# Reshaping a nanobody against a NO VEIN C-terminal domain protein

A valine on a beta strand offered this site two kinds of contact at once: a nonpolar side chain to lean against and a backbone to pair with. It belonged to our target, the Protein NO VEIN C-terminal domain-containing protein from Luteibacter yeojuensis. Every structure and binding effect we will discuss was computed, and none was measured.

The target sequence, possibly a single domain: MLTASGRSILSLADPVARMRRTIFDYIELVKPPWLSSAHRGRLNITMYVEPALRQTLHEAGLIDGEDAEAVAFWDALSAKARGLRDDLKLRTGRVGERLTIERERERTGQAPEWKSIYSDADGFDVLSVVDATDLSRLRIEVKATTDRERGSFHVTANEWAQAVSGQPYIFHLWVLSGENPILRVVNVDDIKPHVPKNFGAGLWESVCIPFDRFP

The starting nanobody: QVQLQESGGGLVQAGGSLRLSCTASGRTLSSYFVGWFRQAPGKEREFVATVLFAIGYTDYADSVKGRFTISRDNAKNTVYLQMNSLKPEDTAVYYCAATRVARGNSPSDYDYWGQGTQVTVSS

Folding the sequences together gives this model.
Amino acid sequence: MLTASGRSILSLADPVARMRRTIFDYIELVKPPWLSSAHRGRLNITMYVEPALRQTLHEAGLIDGEDAEAVAFWDALSAKARGLRDDLKLRTGRVGERLTIERERERTGQAPEWKSIYSDADGFDVLSVVDATDLSRLRIEVKATTDRERGSFHVTANEWAQAVSGQPYIFHLWVLSGENPILRVVNVDDIKPHVPKNFGAGLWESVCIPFDRFP
Amino acid sequence: QVQLQESGGGLVQAGGSLRLSCTASGRTLSSYFVGWFRQAPGKEREFVATVLFAIGYTDYADSVKGRFTISRDNAKNTVYLQMNSLKPEDTAVYYCAATRVARGNSPSDYDYWGQGTQVTVSS
């Protein structure tokens, strides 16, 4: 028996939720070759699926859907591609990303773009603007933790290449351990001391940085 | 070390405008969040606005959005606060502040401070 949450009762009454469950069960049964790439984001999948399945994904609101259930659908496929049932770190990151989306809408009056739910290739998670009147694009990398004292975040070589590219870029560091989320807005120059100094060769894949370095 | 000097405070009638300036010496502000706080009599210092000097990222307190504009001039190592549609509630000592990491919008999150400039808005 499911919990008394509205999600379970709404799923039974919601044709879209039933369609999404049917699609997920189909993918689990068939195990298409592209499933192994699900961890890289929905864009890599939606370009390669057969036309009938693409149409069905579209009708289920899964191509462009940014609601929590649509995001969870793709995150569940990602976890399955990695051999995991759930990925709590991915869920934590999505909470931080949604909070950044909401904060940026409030700060600028503009609707930001949620890049990371479509692809991991961009090297940042959210595309915003620097100011309500200066619409220069702002790239935001979002990191989140439920434990500031013991939590860490990773910066990948691709994320760092984007951060130092000369285009506006910042980090949002979220701590989700209390009743209210806490945000730190961090300039690239304050991340730089924590990144390995290579001769521009990109010899490292990622660096791990403690959240407590940004109290 | 960064030394900050405010100017431009004064007496203005409600509905009027003032422009505050904050000039830094000792080093450039290129990697800093530079902002304004204010303190009314008997109240705690509160956030007004900030700008990340390098890229022009800004943030504002809700009470001043649409009325106040923060800007910077790289050549003069200076931040400005243009205050329009001033209200008696805006009466305060205004402080310029700078920090490398915006840990939040509280005074304890900023490392360097000016001496403040008085703004008085009469009804």

Numbering ran sequentially along each chain, without an antibody scheme. At the outset, binder Phe33 rested on target Val185, and binder Ala102 paired with that valine's backbone. Binder Tyr57 lay among target Arg107, Leu138, Ile170 and Val185, while binder Arg100 formed a salt bridge with target Asp190.

## I55M/G56S/V101Y

I55M/G56S/V101Y was favored by the calculation over the start and became the current lead. In CDR3, Val101 had packed only against target Asp190, whereas tyrosine also reached Arg184, Val186, Phe214 and Pro215. A broad ring plausibly suited this partly nonpolar patch, although the mutations were not separated. In CDR2, Met55 loosened the contact with target Pro168, Ser56 remained peripheral, and Tyr57 gained hydrogen bonds to target Glu104 and His172.

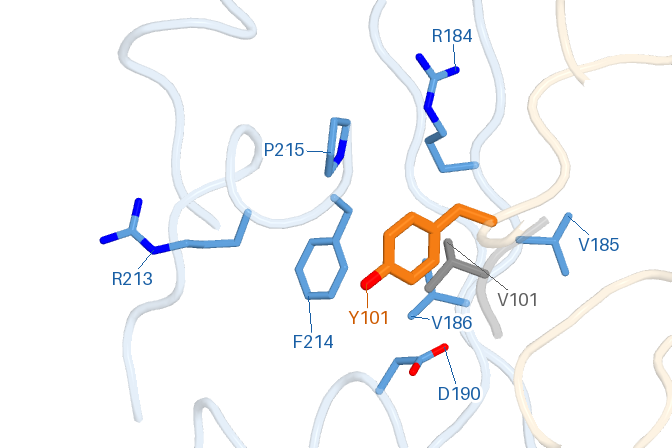
V101Y beside target Arg184, Val186, Phe214 and Pro215, with the old side chain gray, the new one orange and target residues blue. Throughout, dashed lines are the polar contacts of just the one model drawn; the description keeps to bonds found in a majority of the models.

## T58Y/Y101M/G104S

The calculation strongly disfavored T58Y/Y101M/G104S and gave no reliable pose. Binder Thr58 had hydrogen-bonded through its backbone to target Arg107, while binder Gly104 had no steady partner. Exchanging the Tyr101 ring for flexible methionine may have cost packing.

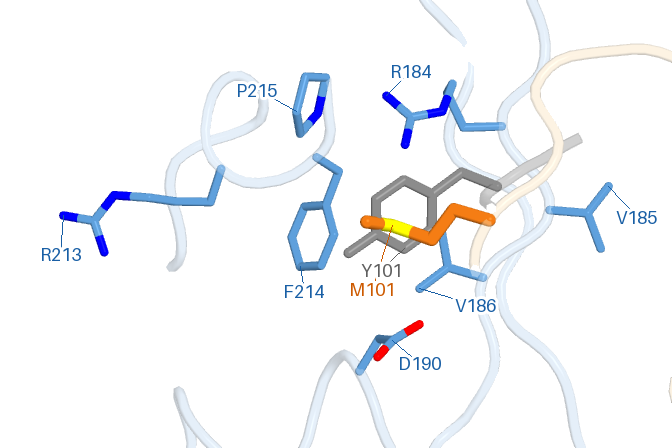
Y101M near target Arg184, Val186 and Phe214.

## S31L/L52F/A54R

S31L/L52F/A54R was also heavily disfavored, and the binder could not be placed with confidence. In CDR1, leucine could not reproduce Ser31's side-chain hydrogen bond to target Asp190. In CDR2, Leu52 and Ala54 had just grazed target Asn187, so larger residues perhaps lacked room.

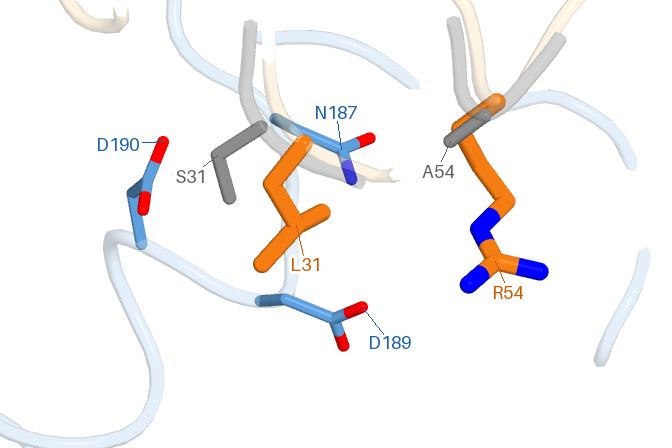
S31L/A54R laid onto the earlier pose, beside target Asn187, Asp189 and Asp190.

## R100N/Y101I

Against the current lead, R100N/Y101I was disfavored by a wide margin. Neutral Asn100 lost the salt bridge to target Asp190, and Ile101 only brushed the patch that tyrosine had covered. The pose shifted, and binder Ser31 and Tyr57 lost their hydrogen bonds.

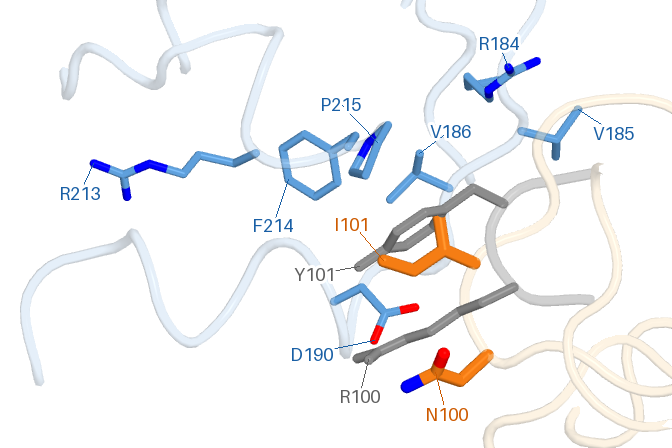
R100N/Y101I near target Val186, Asp190 and Phe214.

## S31N/L52Y/Y101D

Next came S31N/L52Y/Y101D, which the calculation sharply disfavored. No trustworthy pose emerged. Aspartate in place of binder Tyr101 would have removed the ring and brought negative charge near target Asp190, a plausible penalty, though the other mutations may have contributed.

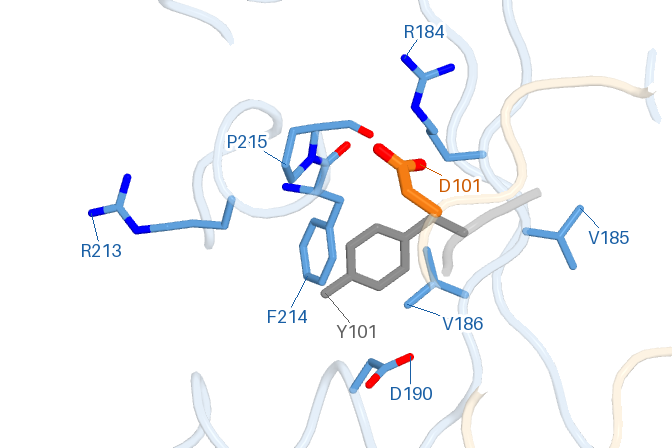
Y101D laid onto the earlier pose, near target Arg184, Asp190 and Phe214.

## S56G/Y101R/A102L

S56G/Y101R/A102L was strongly disfavored, again without a dependable pose. Binder Tyr101 had leaned on target Arg184, so an arginine there might have met repulsion. The effects of changing the binder's peripheral Ser56 and backbone-paired Ala102 could not be separated from that.

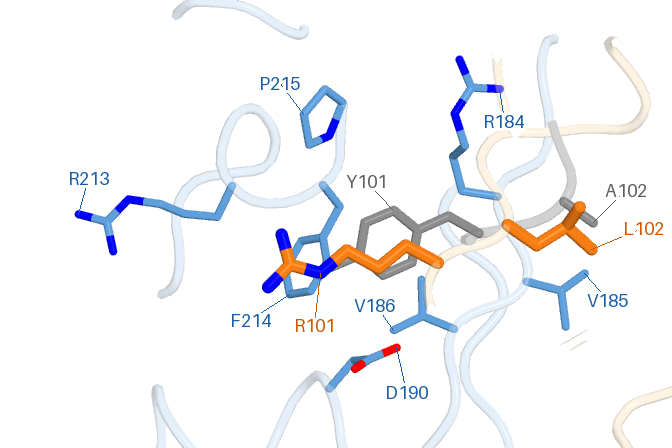
Y101R/A102L beside target Arg184, Val185 and Asp190.

## S56G/R100L

The calculation heavily disfavored S56G/R100L and left its placement uncertain. This design kept Tyr101, and binder Ser56 had only skimmed target Val130 and Asp131. Losing Arg100's salt bridge to target Asp190 therefore seemed the likelier cause, although glycine could also have loosened CDR2.

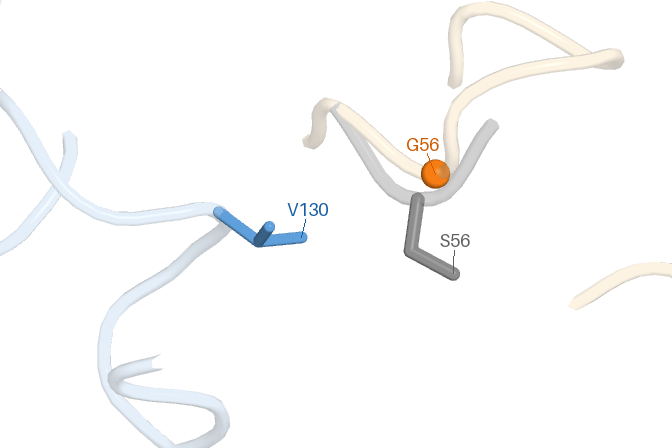
S56G laid onto the earlier pose, next to target Val130.

## S56G/R100G/Y101I

S56G/R100G/Y101I proved greatly disfavored as well. Gly56 stayed as peripheral as serine, but Gly100 gave up the salt bridge and Ile101 made only glancing contacts. Binder Ala102 also lost its backbone bond to target Val185. A new salt bridge from binder Asp109 to target Arg184 apparently did not compensate.

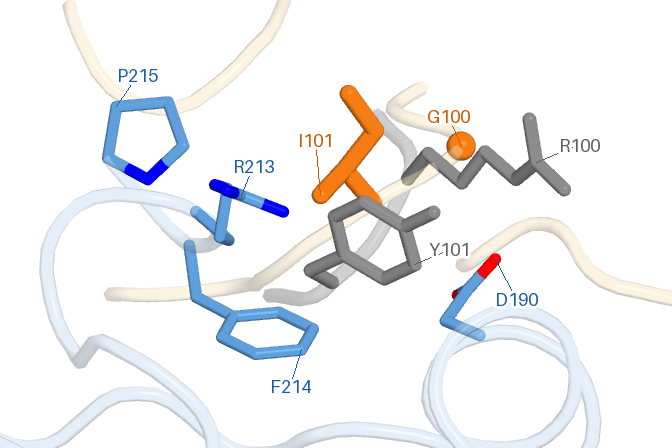
R100G/Y101I near target Asp190, Arg213 and Phe214, with the old binder laid onto the new pose.

## S30Y/Y101V

With S30Y/Y101V, the design was strongly disfavored and had no convincing pose. Returning to valine presumably surrendered the ring's reach. Yet the starting nanobody had docked with Val101, so bulk at binder position 30, beside target Asn187, may also have mattered.

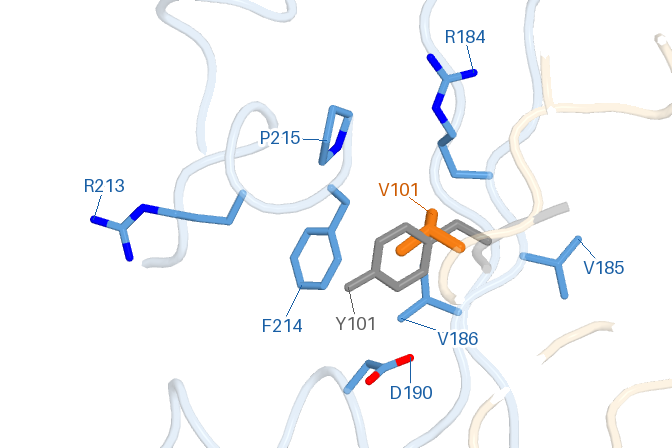
Y101V near target Val186, Asp190 and Phe214.

## S30Q/A102L

The calculation favored S30Q/A102L, and both mutations joined the current lead. In CDR3, Leu102 kept alanine's backbone bond to target Val185 and added packing against it, a natural match of nonpolar side chains. In CDR1, Gln30 made no lasting contact, so leucine seemed the likelier contributor. Elsewhere, binder Thr58 regained a backbone bond with target Val130, while binder Tyr57 lost its hydrogen bonds. Notice that A102L had already appeared in a disfavored design, one that also removed Tyr101.

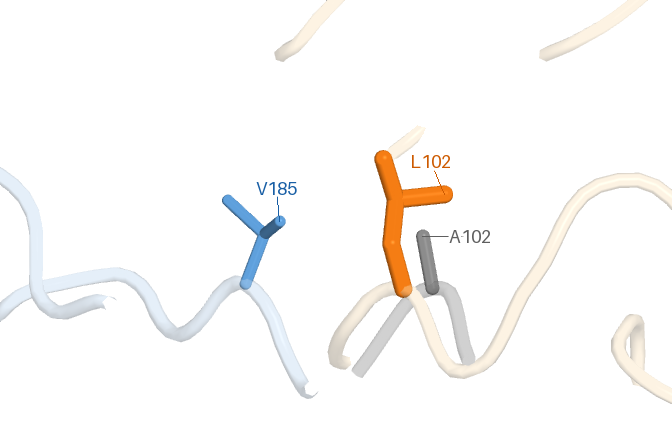
A102L beside target Val185.

## M55I/Y101G

M55I/Y101G was heavily disfavored relative to the new lead. Binder Ile55 lay against target Pro168 just as methionine had in that lead, which pointed toward position 101. Glycine there made a backbone hydrogen bond to target Arg184 but could not replace the ring's packing on Arg184, Val186 and Phe214. Binder Leu102 also lost its packing against target Val185.

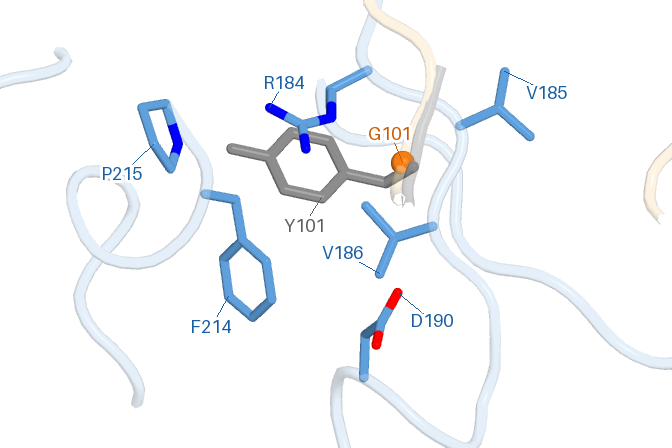
Y101G near target Arg184, Val186 and Phe214.

## D59G/R103H

The calculation disfavored D59G/R103H by a large margin. In CDR2, Gly59 gave up aspartate's packing against the oppositely charged target Arg107. In CDR3, Arg103 had packed against target Arg184 and made a backbone hydrogen bond to it, whereas histidine merely grazed target Leu183. Either loss could have mattered.

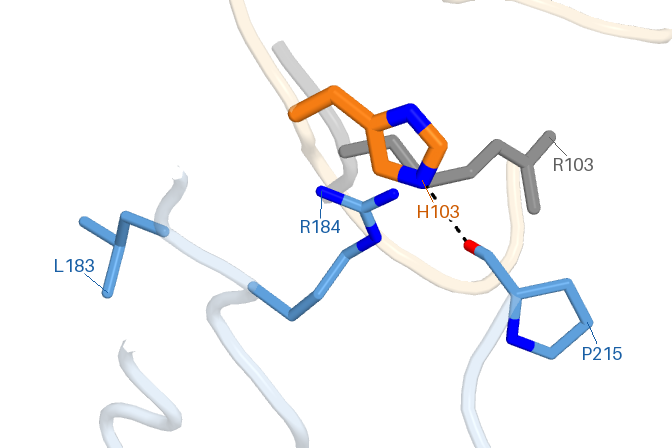
R103H near target Leu183, Arg184 and Pro215.

## F33I/R100S

F33I/R100S came out strongly disfavored, with no credible pose. It removed both the CDR1 ring resting on target Val185 and the CDR3 charge paired with target Asp190, so neither could be singled out.

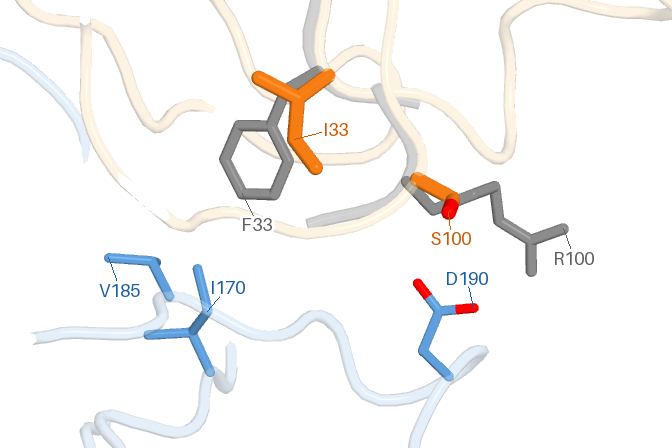
F33I/R100S laid onto the earlier pose, near target Ile170, Val185 and Asp190.

## R103Y/N105L

R103Y/N105L was favored by the calculation and became the current lead. Where binder Arg103 had engaged target Arg184, Tyr103 paired backbones with target Leu183 and packed on Leu183 and Val185. An uncharged ring plausibly suited these nonpolar strand residues and avoided putting two positive charges together. Binder Leu105 had no steady contact, though an indirect contribution remained possible. Meanwhile, binder Met55 moved from target Pro168 to Ile170, and binder Tyr57 recovered its bond to target Glu104.

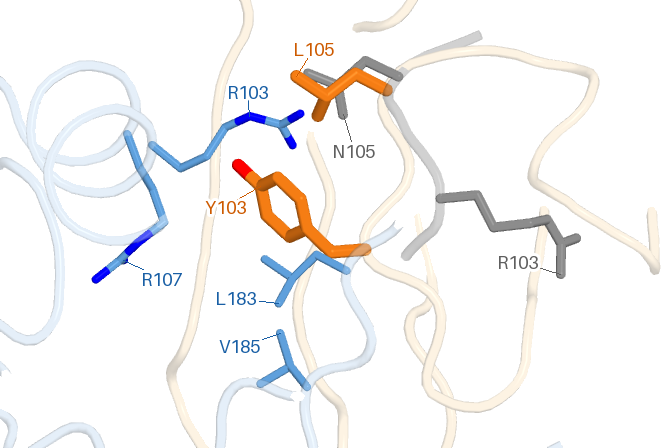
Binder R103Y/N105L near the target's Arg103, Arg107, Leu183 and Val185, with the old binder laid onto the new pose.

## F33I/Y101I

The calculation sharply disfavored F33I/Y101I and could not settle on a pose. Binder Phe33 had covered target Val185, and binder Tyr101 had by now paired with that valine's backbone while spanning its usual patch. Smaller, branched isoleucines probably could not fill the space of the two rings.

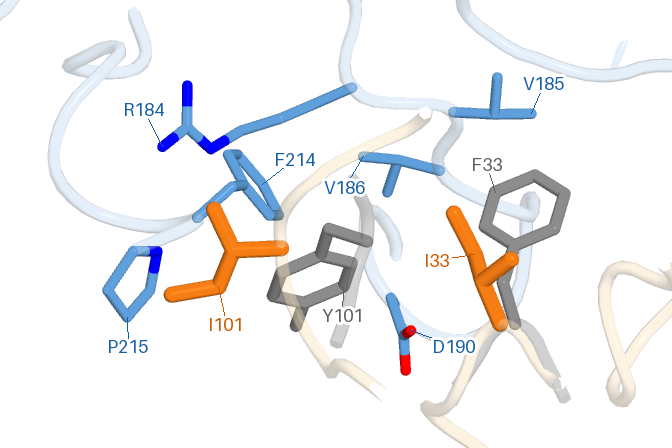
F33I/Y101I laid onto the earlier pose, near target Val185, Val186 and Phe214.

## S30Q/I55M/G56S/V101Y/A102L/R103Y/N105L together

The best design overall carried these mutations. It was strongly favored over the start, and its interface was predicted with confidence.

Its sequence: QVQLQESGGGLVQAGGSLRLSCTASGRTLQSYFVGWFRQAPGKEREFVATVLFAMSYTDYADSVKGRFTISRDNAKNTVYLQMNSLKPEDTAVYYCAATRYLYGLSPSDYDYWGQGTQVTVSS

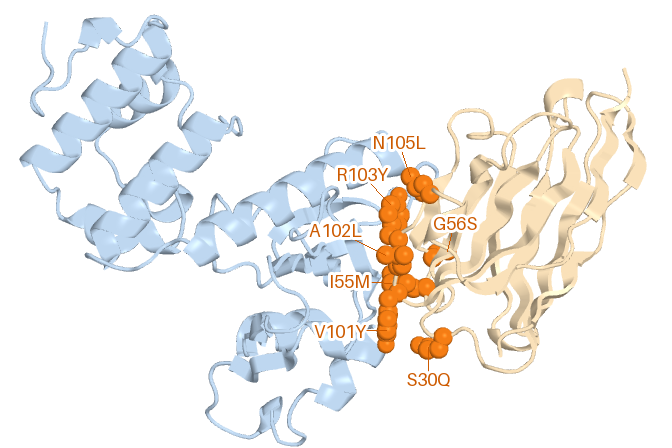
The whole final complex, with the target pale blue, the binder pale orange and side chains that differ from the start as orange spheres.

So what did this target want? The predictions favored aromatic side chains and backbone pairing along its Leu183 to Val186 strand. Binder Tyr101 reached from that strand to target Phe214 and Pro215, binder Tyr103 covered target Leu183 and Val185, and binder Phe33 also rested on Val185. In CDR2, Tyr57 combined ring packing with hydrogen bonds to target Glu104 and His172, while the polar Thr58 and Asp59 met target Arg107.

Near target Asp190, the predictions favored keeping a small hydrogen-bonding residue at binder position 31 and arginine at 100, although that salt bridge was not among the final contacts. They disfavored every design that replaced binder Phe33 or Arg100, the one that enlarged positions 31, 52 and 54 together, and every one that traded Tyr101 for a small, aliphatic or charged residue. Because mutations always came in groups, each of these preferences remained an inference.